# A nanobody against the DprA winged helix domain

The target is a DprA winged helix domain-containing protein from Enterobacterales, and the sequence here may be a single domain of it. The binding site spans two helices and the loops that follow them.

Target sequence: MFNEQGMTDVATAVLGFLHARKWTHIDDIARATGFSPARCQLILTQLELASLADNKDGQGMQFRRCTRRG

Starting nanobody: AVQLQASGGGFVQPGGSLRLSCAASGFTFSLSGMGWFRQAPGKEREFVSYITFVDDVTYYADSVKGRFTISRDNSKNTVYLQMNSLRAEDTATYYCAKASYPSDIESDEYYDYWGQGTQVTVSS

Predicted structure:
Amino acid sequence: MFNEQGMTDVATAVLGFLHARKWTHIDDIARATGFSPARCQLILTQLELASLADNKDGQGMQFRRCTRRG
Amino acid sequence: AVQLQASGGGFVQPGGSLRLSCAASGFTFSLSGMGWFRQAPGKEREFVSYITFVDDVTYYADSVKGRFTISRDNSKNTVYLQMNSLRAEDTATYYCAKASYPSDIESDEYYDYWGQGTQVTVSS
């Protein structure tokens, strides 16, 4: 389990791999980062709950960066 | 500012070996995937190898599998490419690159930051 500081750094890194307009599949994120798909899902879900990422159609398979209510 | 400085190129006979290095600065290296690409004169830039930042998972173009090895040293902010069993067709300028939007790690359009390159010449 990441500590709070380590999770913040990892979450920032994964957020940096998301595009504001293009959807990125979790398998591509896993391939590029080295995280397992399950670990990517956890991180991306945390970003979604924090309103930092959008989940395409709620399917949990494709994500993009969510700008602050802009 | 992001800087990538590739080095270690040179002239080598077929069957020889070289080790390329790419020193990185201006970003958190330990949280970045890194790639090597190459370009011969008159040809398009092509994917060579990629290494992840979690567990150092490696990927290779089919043309270099079994001959090239990518590695990284986070304490030195450096990615390496060990090239063995070199062939004339490996002659190219080799570039290291930092991934940004990696929906396809083999496509150069998803790398925003590139080094200046180092020349590798394999001559008989």
């Amino acid at each position: 389990m990441f500590n709070e500081q380590g999770m913040t750094d990892v979450a920032t890194a994964v957020l940096g791999f998301l595009h504001a307009r293009k959807w990125t599949h979790i398998d591509d994120i896993a391939r590029a980062t080295g995280f397992s798909p399950a670990r990517c899902q956890l991180i991306l879900t945390q970003l979604e709950l924090a309103s930092l990422a959008d989940n395409k159609d709620g399917q949990g398979m494709q994500f993009r960066r969510c700008t602050r209510r802009g | 500012a992001v800087q990538l400085q590739a080095s270690g190129g040179g002239f080598v006979q077929p069957g020889g070996s070289l080790r390329l290095s790419c020193a990185a600065s201006g970003f958190t290296f330990s949280l970045s995937g890194m790639g090597w690409f190459r370009q011969a004169p008159g040809k398009e830039r092509e994917f060579v190898s990629y290494i992840t930042f979690v567990d150092d998972v490696t990927y290779y173009a089919d043309s270099v599998k079994g001959r090239f090895t990518i590695s990284r040293d986070n304490s030195k902010n450096t990615v390496y490419l060990q090239m063995n069993s070199l062939r004339a067709e490996d002659t190219a300028t080799y570039y290291c690159a930092k991934a940004s939007y990696p929906s396809d790690i083999e496509s150069d359009e998803y790398y925003d930051y590139w080094g200046q390159g180092t020349q590798v010449t394999v001559s008989s």

The structures are modeled, and all effects on binding are computed estimates that no experiment has tested. Numbering runs sequentially along each chain, without an antibody numbering scheme.

At the start, the binder's CDR2 loop lies against the target from Arg31 to Phe35, where a helix ends. CDR3 reaches target Phe17, Leu18, His19, Arg31 and Ala32, while binder Leu31 in CDR1 rests on target Asp9 and Ala13.

Each variant makes one or more swaps in the binder and is compared with the parent, the best design up to that point.

## The CDR3 loop

What happens when Glu109Ser removes a negative charge from CDR3?

Result: The variant scores about level with the parent, which stays in place. Neither glutamate nor serine makes a lasting contact with the target here, which probably explains why the swap matters so little.

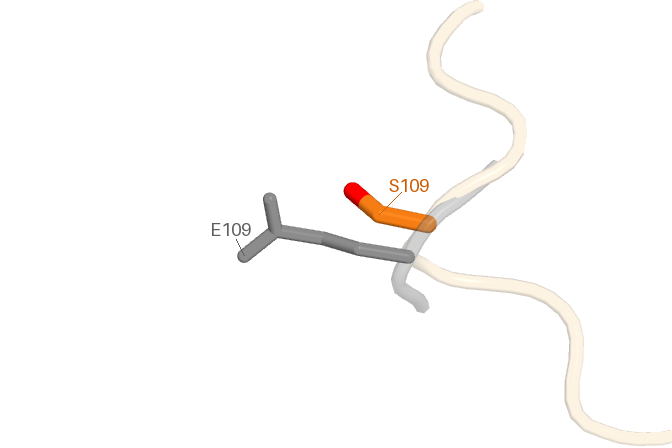
Glu109Ser has no target residue near enough to draw; close-ups show the old side chain in gray, the new one in orange and any target residues in blue. Throughout, dashed lines are the polar contacts of just the one model drawn; the description keeps to bonds found in a majority of the models.

How does the double swap Ser100Thr/Pro102Gly fare in CDR3?

Result: It scores above the parent and replaces it. Binder Thr100 only grazes target Gly16 and Phe17, as serine does. At binder position 102, proline's packing against target Phe17 and Ala32 gives way to a hydrogen bond between the backbones of glycine and Phe17. Glycine has the amide hydrogen and flexibility that proline lacks, which may allow this bond, but this variant alone cannot divide the credit between the swaps.

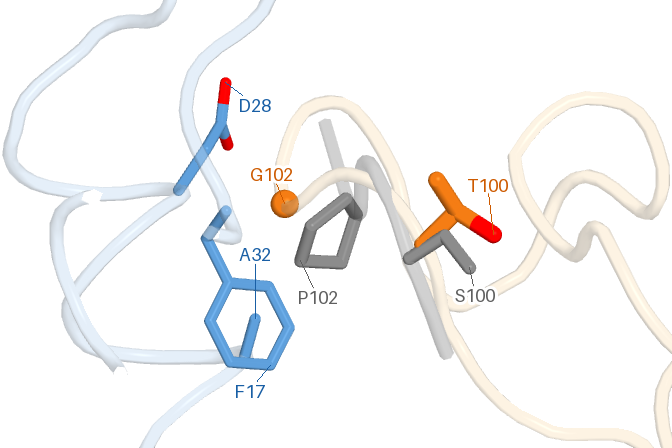
Ser100Thr/Pro102Gly is shown with target Phe17, Asp28 and Ala32.

What does Glu106Tyr do by trading a CDR3 acid for an aromatic ring?

Result: The variant scores above the parent, so the swap is carried forward. Binder Glu106 forms a salt bridge with target Arg31 in the starting design, but has no steady partner in this parent. Tyrosine therefore seems to sacrifice little, although its light touch on Arg31 hardly explains the gain.

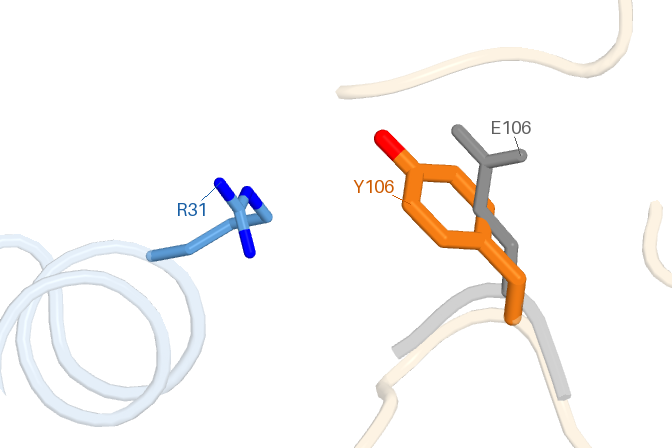
Glu106Tyr appears beside target Arg31.

## The two loops across the target's face

What comes of Val54Ile, which adds a carbon to a branched CDR2 side chain?

Result: This variant scores far below the parent and is dropped. Binder Val54 makes a backbone hydrogen bond with target Thr33 and nestles against Thr33, Gly34 and Phe35. With isoleucine, the nanobody cannot be placed reliably on the target, so the cause remains unclear.

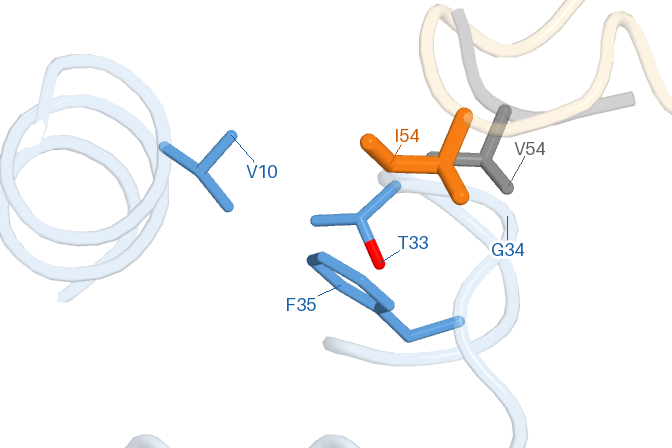
Val54Ile is shown among target Val10, Thr33, Gly34 and Phe35.

What if Thr100Ser restores the original serine in CDR3?

Result: The reversal scores far below the parent, and threonine stays. Both residues merely brush target Gly16 and Phe17, but the variant loses a salt bridge that the parent now makes between binder Glu109 and target Lys22. Threonine's branched side chain may help set the shape of the loop.

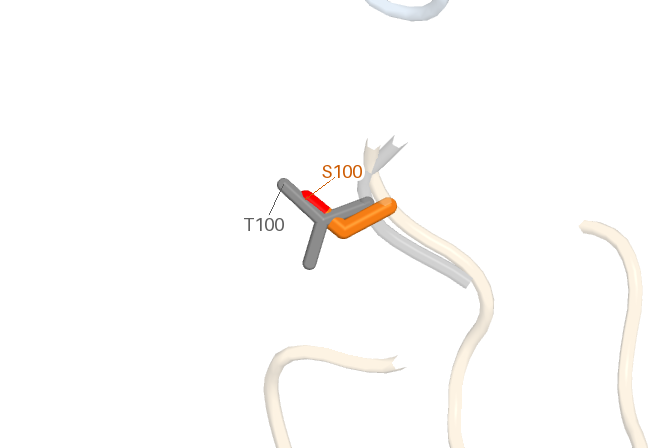
Thr100Ser is shown with no target residue close enough to draw.

And what if Gly102Pro restores the original proline?

Result: It too scores far below the parent, so glycine stays. The backbone hydrogen bond with target Phe17 disappears, and proline only skims target Phe17 and Ala32. Its ring probably prevents the backbone arrangement that the bond needs. Together, the reversals show that binder Thr100 and Gly102 each matter in this parent.

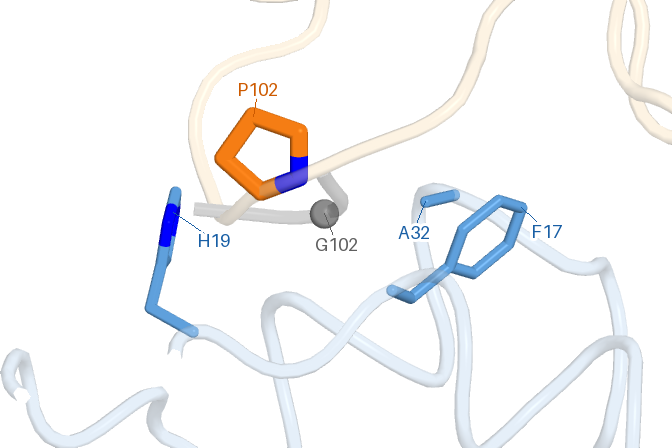
Gly102Pro appears with target Phe17, His19 and Ala32.

How does CDR3 respond to Ser103Gly, right next door?

Result: The swap scores far below the parent and is set aside. Binder Ser103 lightly touches target Thr24 and Asp28, whereas glycine makes equally faint contact with target Asp28, Arg31 and Ala32. The salt bridge from binder Glu109 to target Lys22 is lost again. Two glycines in a row may leave the loop too loose.

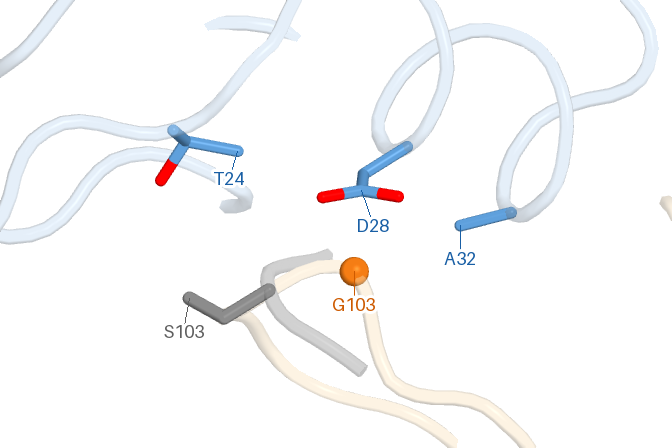
Ser103Gly is drawn with target Thr24, Asp28 and Ala32.

## CDR2 and the end of the helix

What is the effect of Phe53Tyr, which puts a hydroxyl on a CDR2 ring?

Result: The variant scores far below the parent, and phenylalanine is retained. Binder Phe53 lies against target Phe17, Thr33 and Phe35, and its backbone hydrogen bonds to that of Thr33. The tyrosine variant has no dependable modeled position. A polar hydroxyl may be hard to accommodate in this largely nonpolar patch.

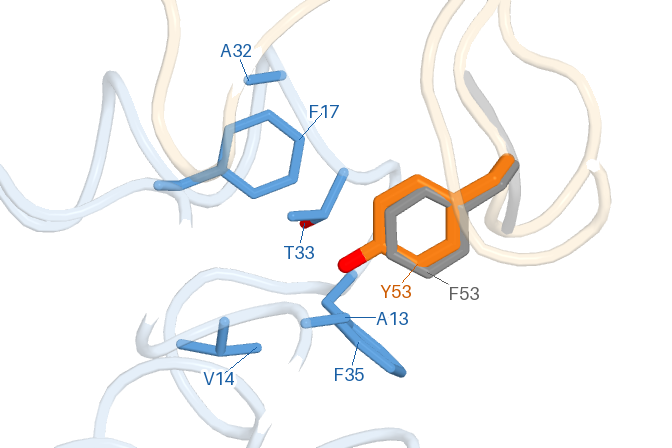
Phe53Tyr is laid onto the parent's pose, with target residues including Phe17, Thr33 and Phe35.

How does Tyr50His, with its smaller ring, fare in CDR2?

Result: It scores far below the parent and is discarded. Binder Tyr50 both rests on target Ala32 and hydrogen bonds to its backbone. With histidine, the model settles on no convincing complex. Histidine can also form hydrogen bonds, but it probably lacks the reach for this one.

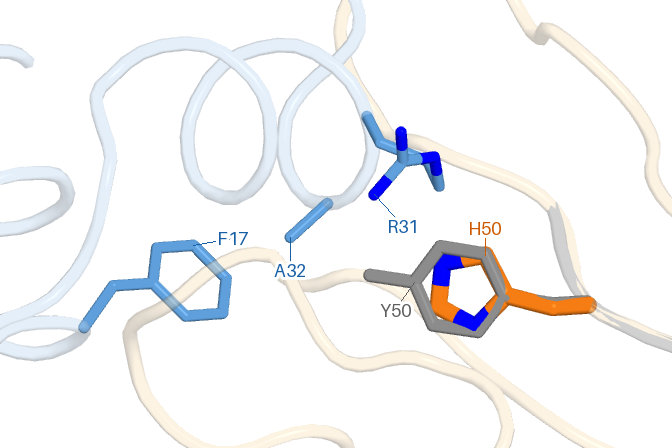
Tyr50His is laid onto the parent's pose near target Phe17, Arg31 and Ala32.

What happens when Phe53Asn exchanges a CDR2 ring for a small amide?

Result: Asparagine scores far below the parent and is not adopted. No trustworthy binding arrangement emerges. The amide presumably cannot replace the ring's broad contact with target Phe17, Thr33 and Phe35 and, like tyrosine, it brings polarity to a greasy surface.

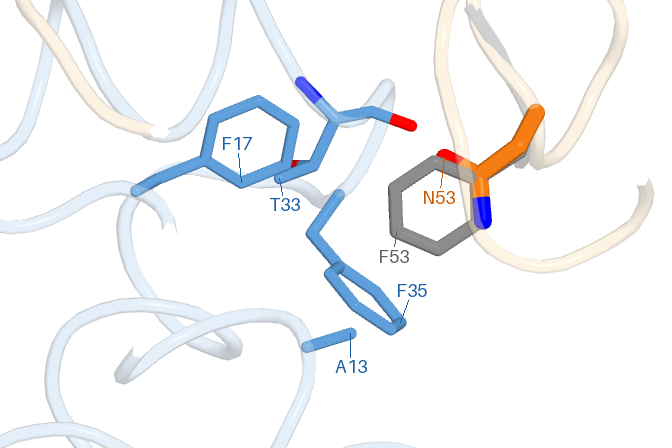
Phe53Asn is overlaid on the parent's pose with target Ala13, Phe17, Thr33 and Phe35.

## Where CDR2 and CDR3 share the site

What follows from Thr52Ile/Ser103Leu, which makes both loops more hydrophobic?

Result: The pair scores far below the parent, and neither swap is kept. In the parent, binder Thr52 sits against target Thr33 and Gly34, while binder Ser103 grazes target Thr24 and Asp28. The variant's placement is uncertain. Each swap removes a hydroxyl and adds bulk, and either or both could be responsible.

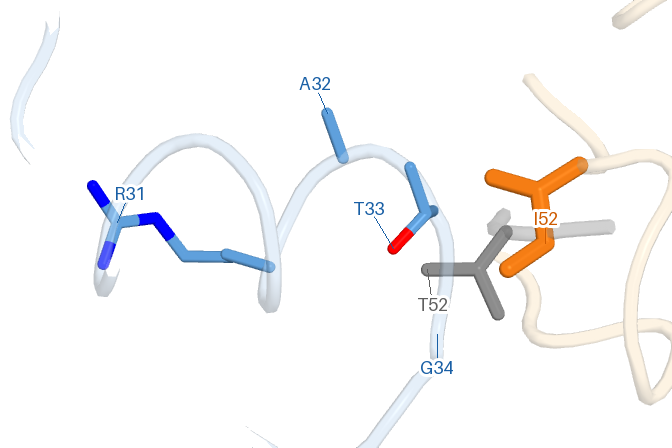
The Thr52Ile swap is shown with target Arg31, Ala32, Thr33 and Gly34.

What does Ile105Tyr change by bringing another ring into CDR3?

Result: The variant scores far below the parent, so isoleucine remains. Binder Ile105 leans on target Arg31 and Ala32, while the tyrosine variant yields no reliable complex. A long ring with a polar tip may fit this helix surface less well than a compact aliphatic group.

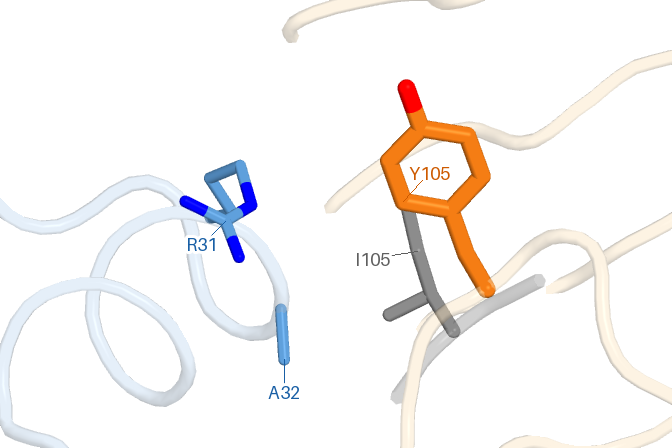
Ile105Tyr appears next to target Arg31 and Ala32.

How do the swaps Val54Ile/Thr100Ser behave together?

Result: The combination scores far below the parent and is dropped. This time binder Ile54 keeps valine's backbone bond to target Thr33 and its packing on Thr33, Gly34 and Phe35, so isoleucine can fit. Binder Ser100 brushes target Phe17 but no longer Gly16.

Elsewhere, binder Ser103 gains packing against target Asp28, but binder Phe53 loses its packing on target Phe35, binder Tyr101 that on target Leu18, and binder Glu109 its salt bridge to target Lys22. These scattered changes suggest a shift across the interface that cannot be assigned to either swap alone.

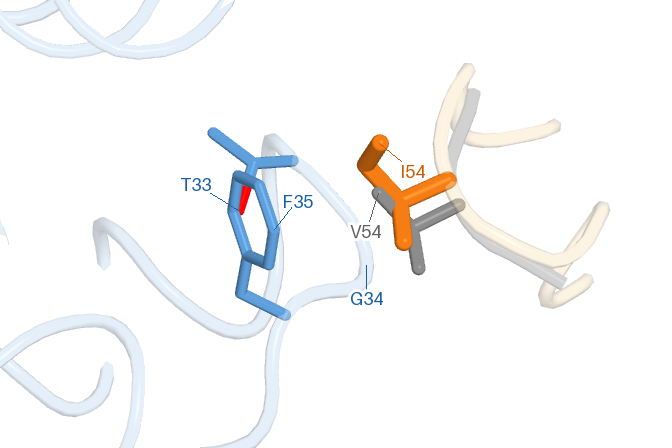
The Val54Ile swap is drawn with target Thr33, Gly34 and Phe35.

What if Tyr50Leu replaces the CDR2 tyrosine with an aliphatic side chain?

Result: Leucine scores far below the parent, and tyrosine stays. The variant cannot be positioned with confidence. Leucine has no hydroxyl to bond with the backbone of target Ala32 and, like histidine, is shorter than tyrosine, which suggests that a far-reaching donor matters here.

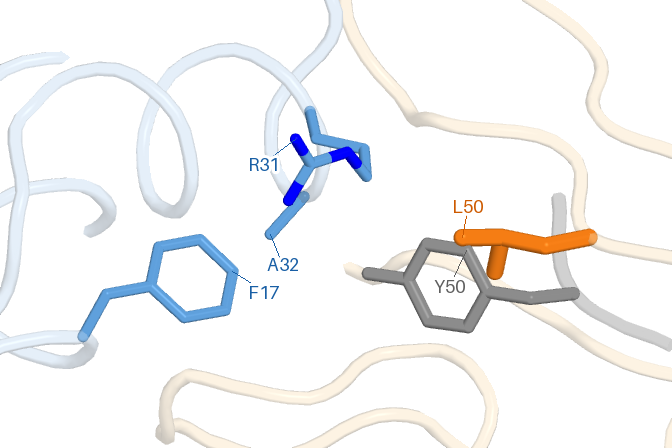
Tyr50Leu is shown with target Phe17, Arg31 and Ala32.

How does Ala99Ile fare, enlarging a side chain near the start of CDR3?

Result: The variant scores above the parent and takes its place. Alanine scarcely reaches target Phe17, whereas isoleucine packs against it. The extra hydrocarbon probably fills space beside the ring and buries more nonpolar surface.

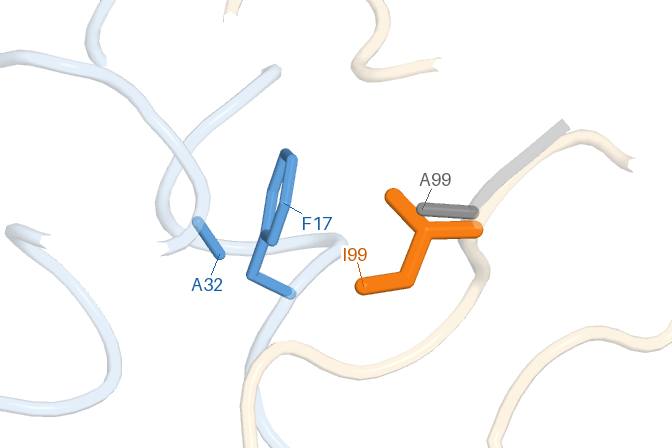
Ala99Ile appears with target Phe17 and Ala32.

What does Tyr50Leu do in a parent that carries Ile99?

Result: Again it scores far below the parent and is rejected. Tyrosine's packing and hydrogen bond with target Ala32 are gone, and leucine only grazes target Arg31. Binder Tyr59 gains a hydrogen bond to the backbone of that arginine, but binder Phe53 loses its backbone bond with target Thr33. Binder Tyr50 thus appears to help seat the rest of CDR2.

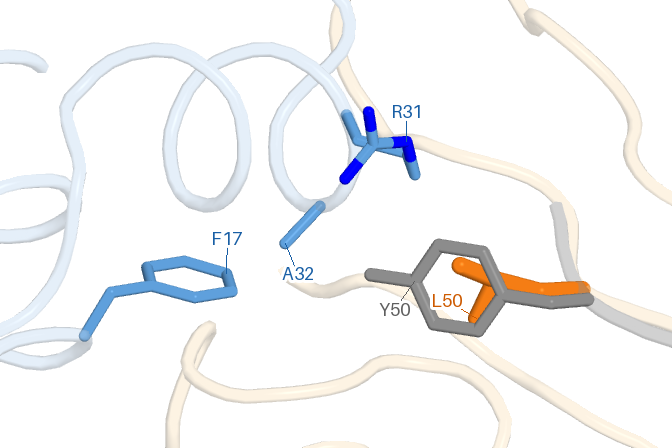
Tyr50Leu is drawn beside target Phe17, Arg31 and Ala32.

## The whole interface

The best design carries Ala99Ile/Ser100Thr/Pro102Gly/Glu106Tyr, all in CDR3. It scores far above the starting nanobody, and its interface is predicted with confidence.

Final nanobody: AVQLQASGGGFVQPGGSLRLSCAASGFTFSLSGMGWFRQAPGKEREFVSYITFVDDVTYYADSVKGRFTISRDNSKNTVYLQMNSLRAEDTATYYCAKITYGSDIYSDEYYDYWGQGTQVTVSS

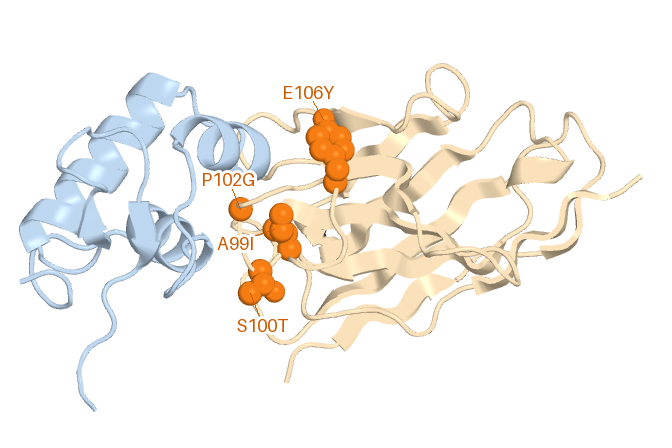
The final complex shows the target in pale blue and the binder in pale orange, with side chains that differ from the start as orange spheres.

In CDR2, the predictions favor the original fit around the target's helix end. That means a long aromatic hydrogen bond donor at binder position 50 for target Ala32, a nonpolar ring at 53 for target Phe17 and Phe35, and valine at 54. The backbones of binder Phe53 and Val54 bond to target Thr33, with binder Thr52 and Tyr59 packing alongside.

In CDR3, they favor a larger aliphatic side chain at 99 and glycine at 102, which engage target Phe17 through packing and a backbone bond, respectively. Compact, hydrophobic Ile105 of the binder suits target Arg31 and Ala32, and binder Thr100 and Tyr106 are preferred despite little direct contact. In the final model, binder Tyr101 also covers target Leu18 and His19, while binder Ser103 and Tyr110 hydrogen bond to target Thr24 and Lys22, respectively.

The predictions argue against shortening binder Tyr50, adding polarity at 53, or enlarging the side chains at 54 and 105. They also disfavor serine at 100, proline at 102 and glycine at 103, probably because these alter how CDR3 lies against the target.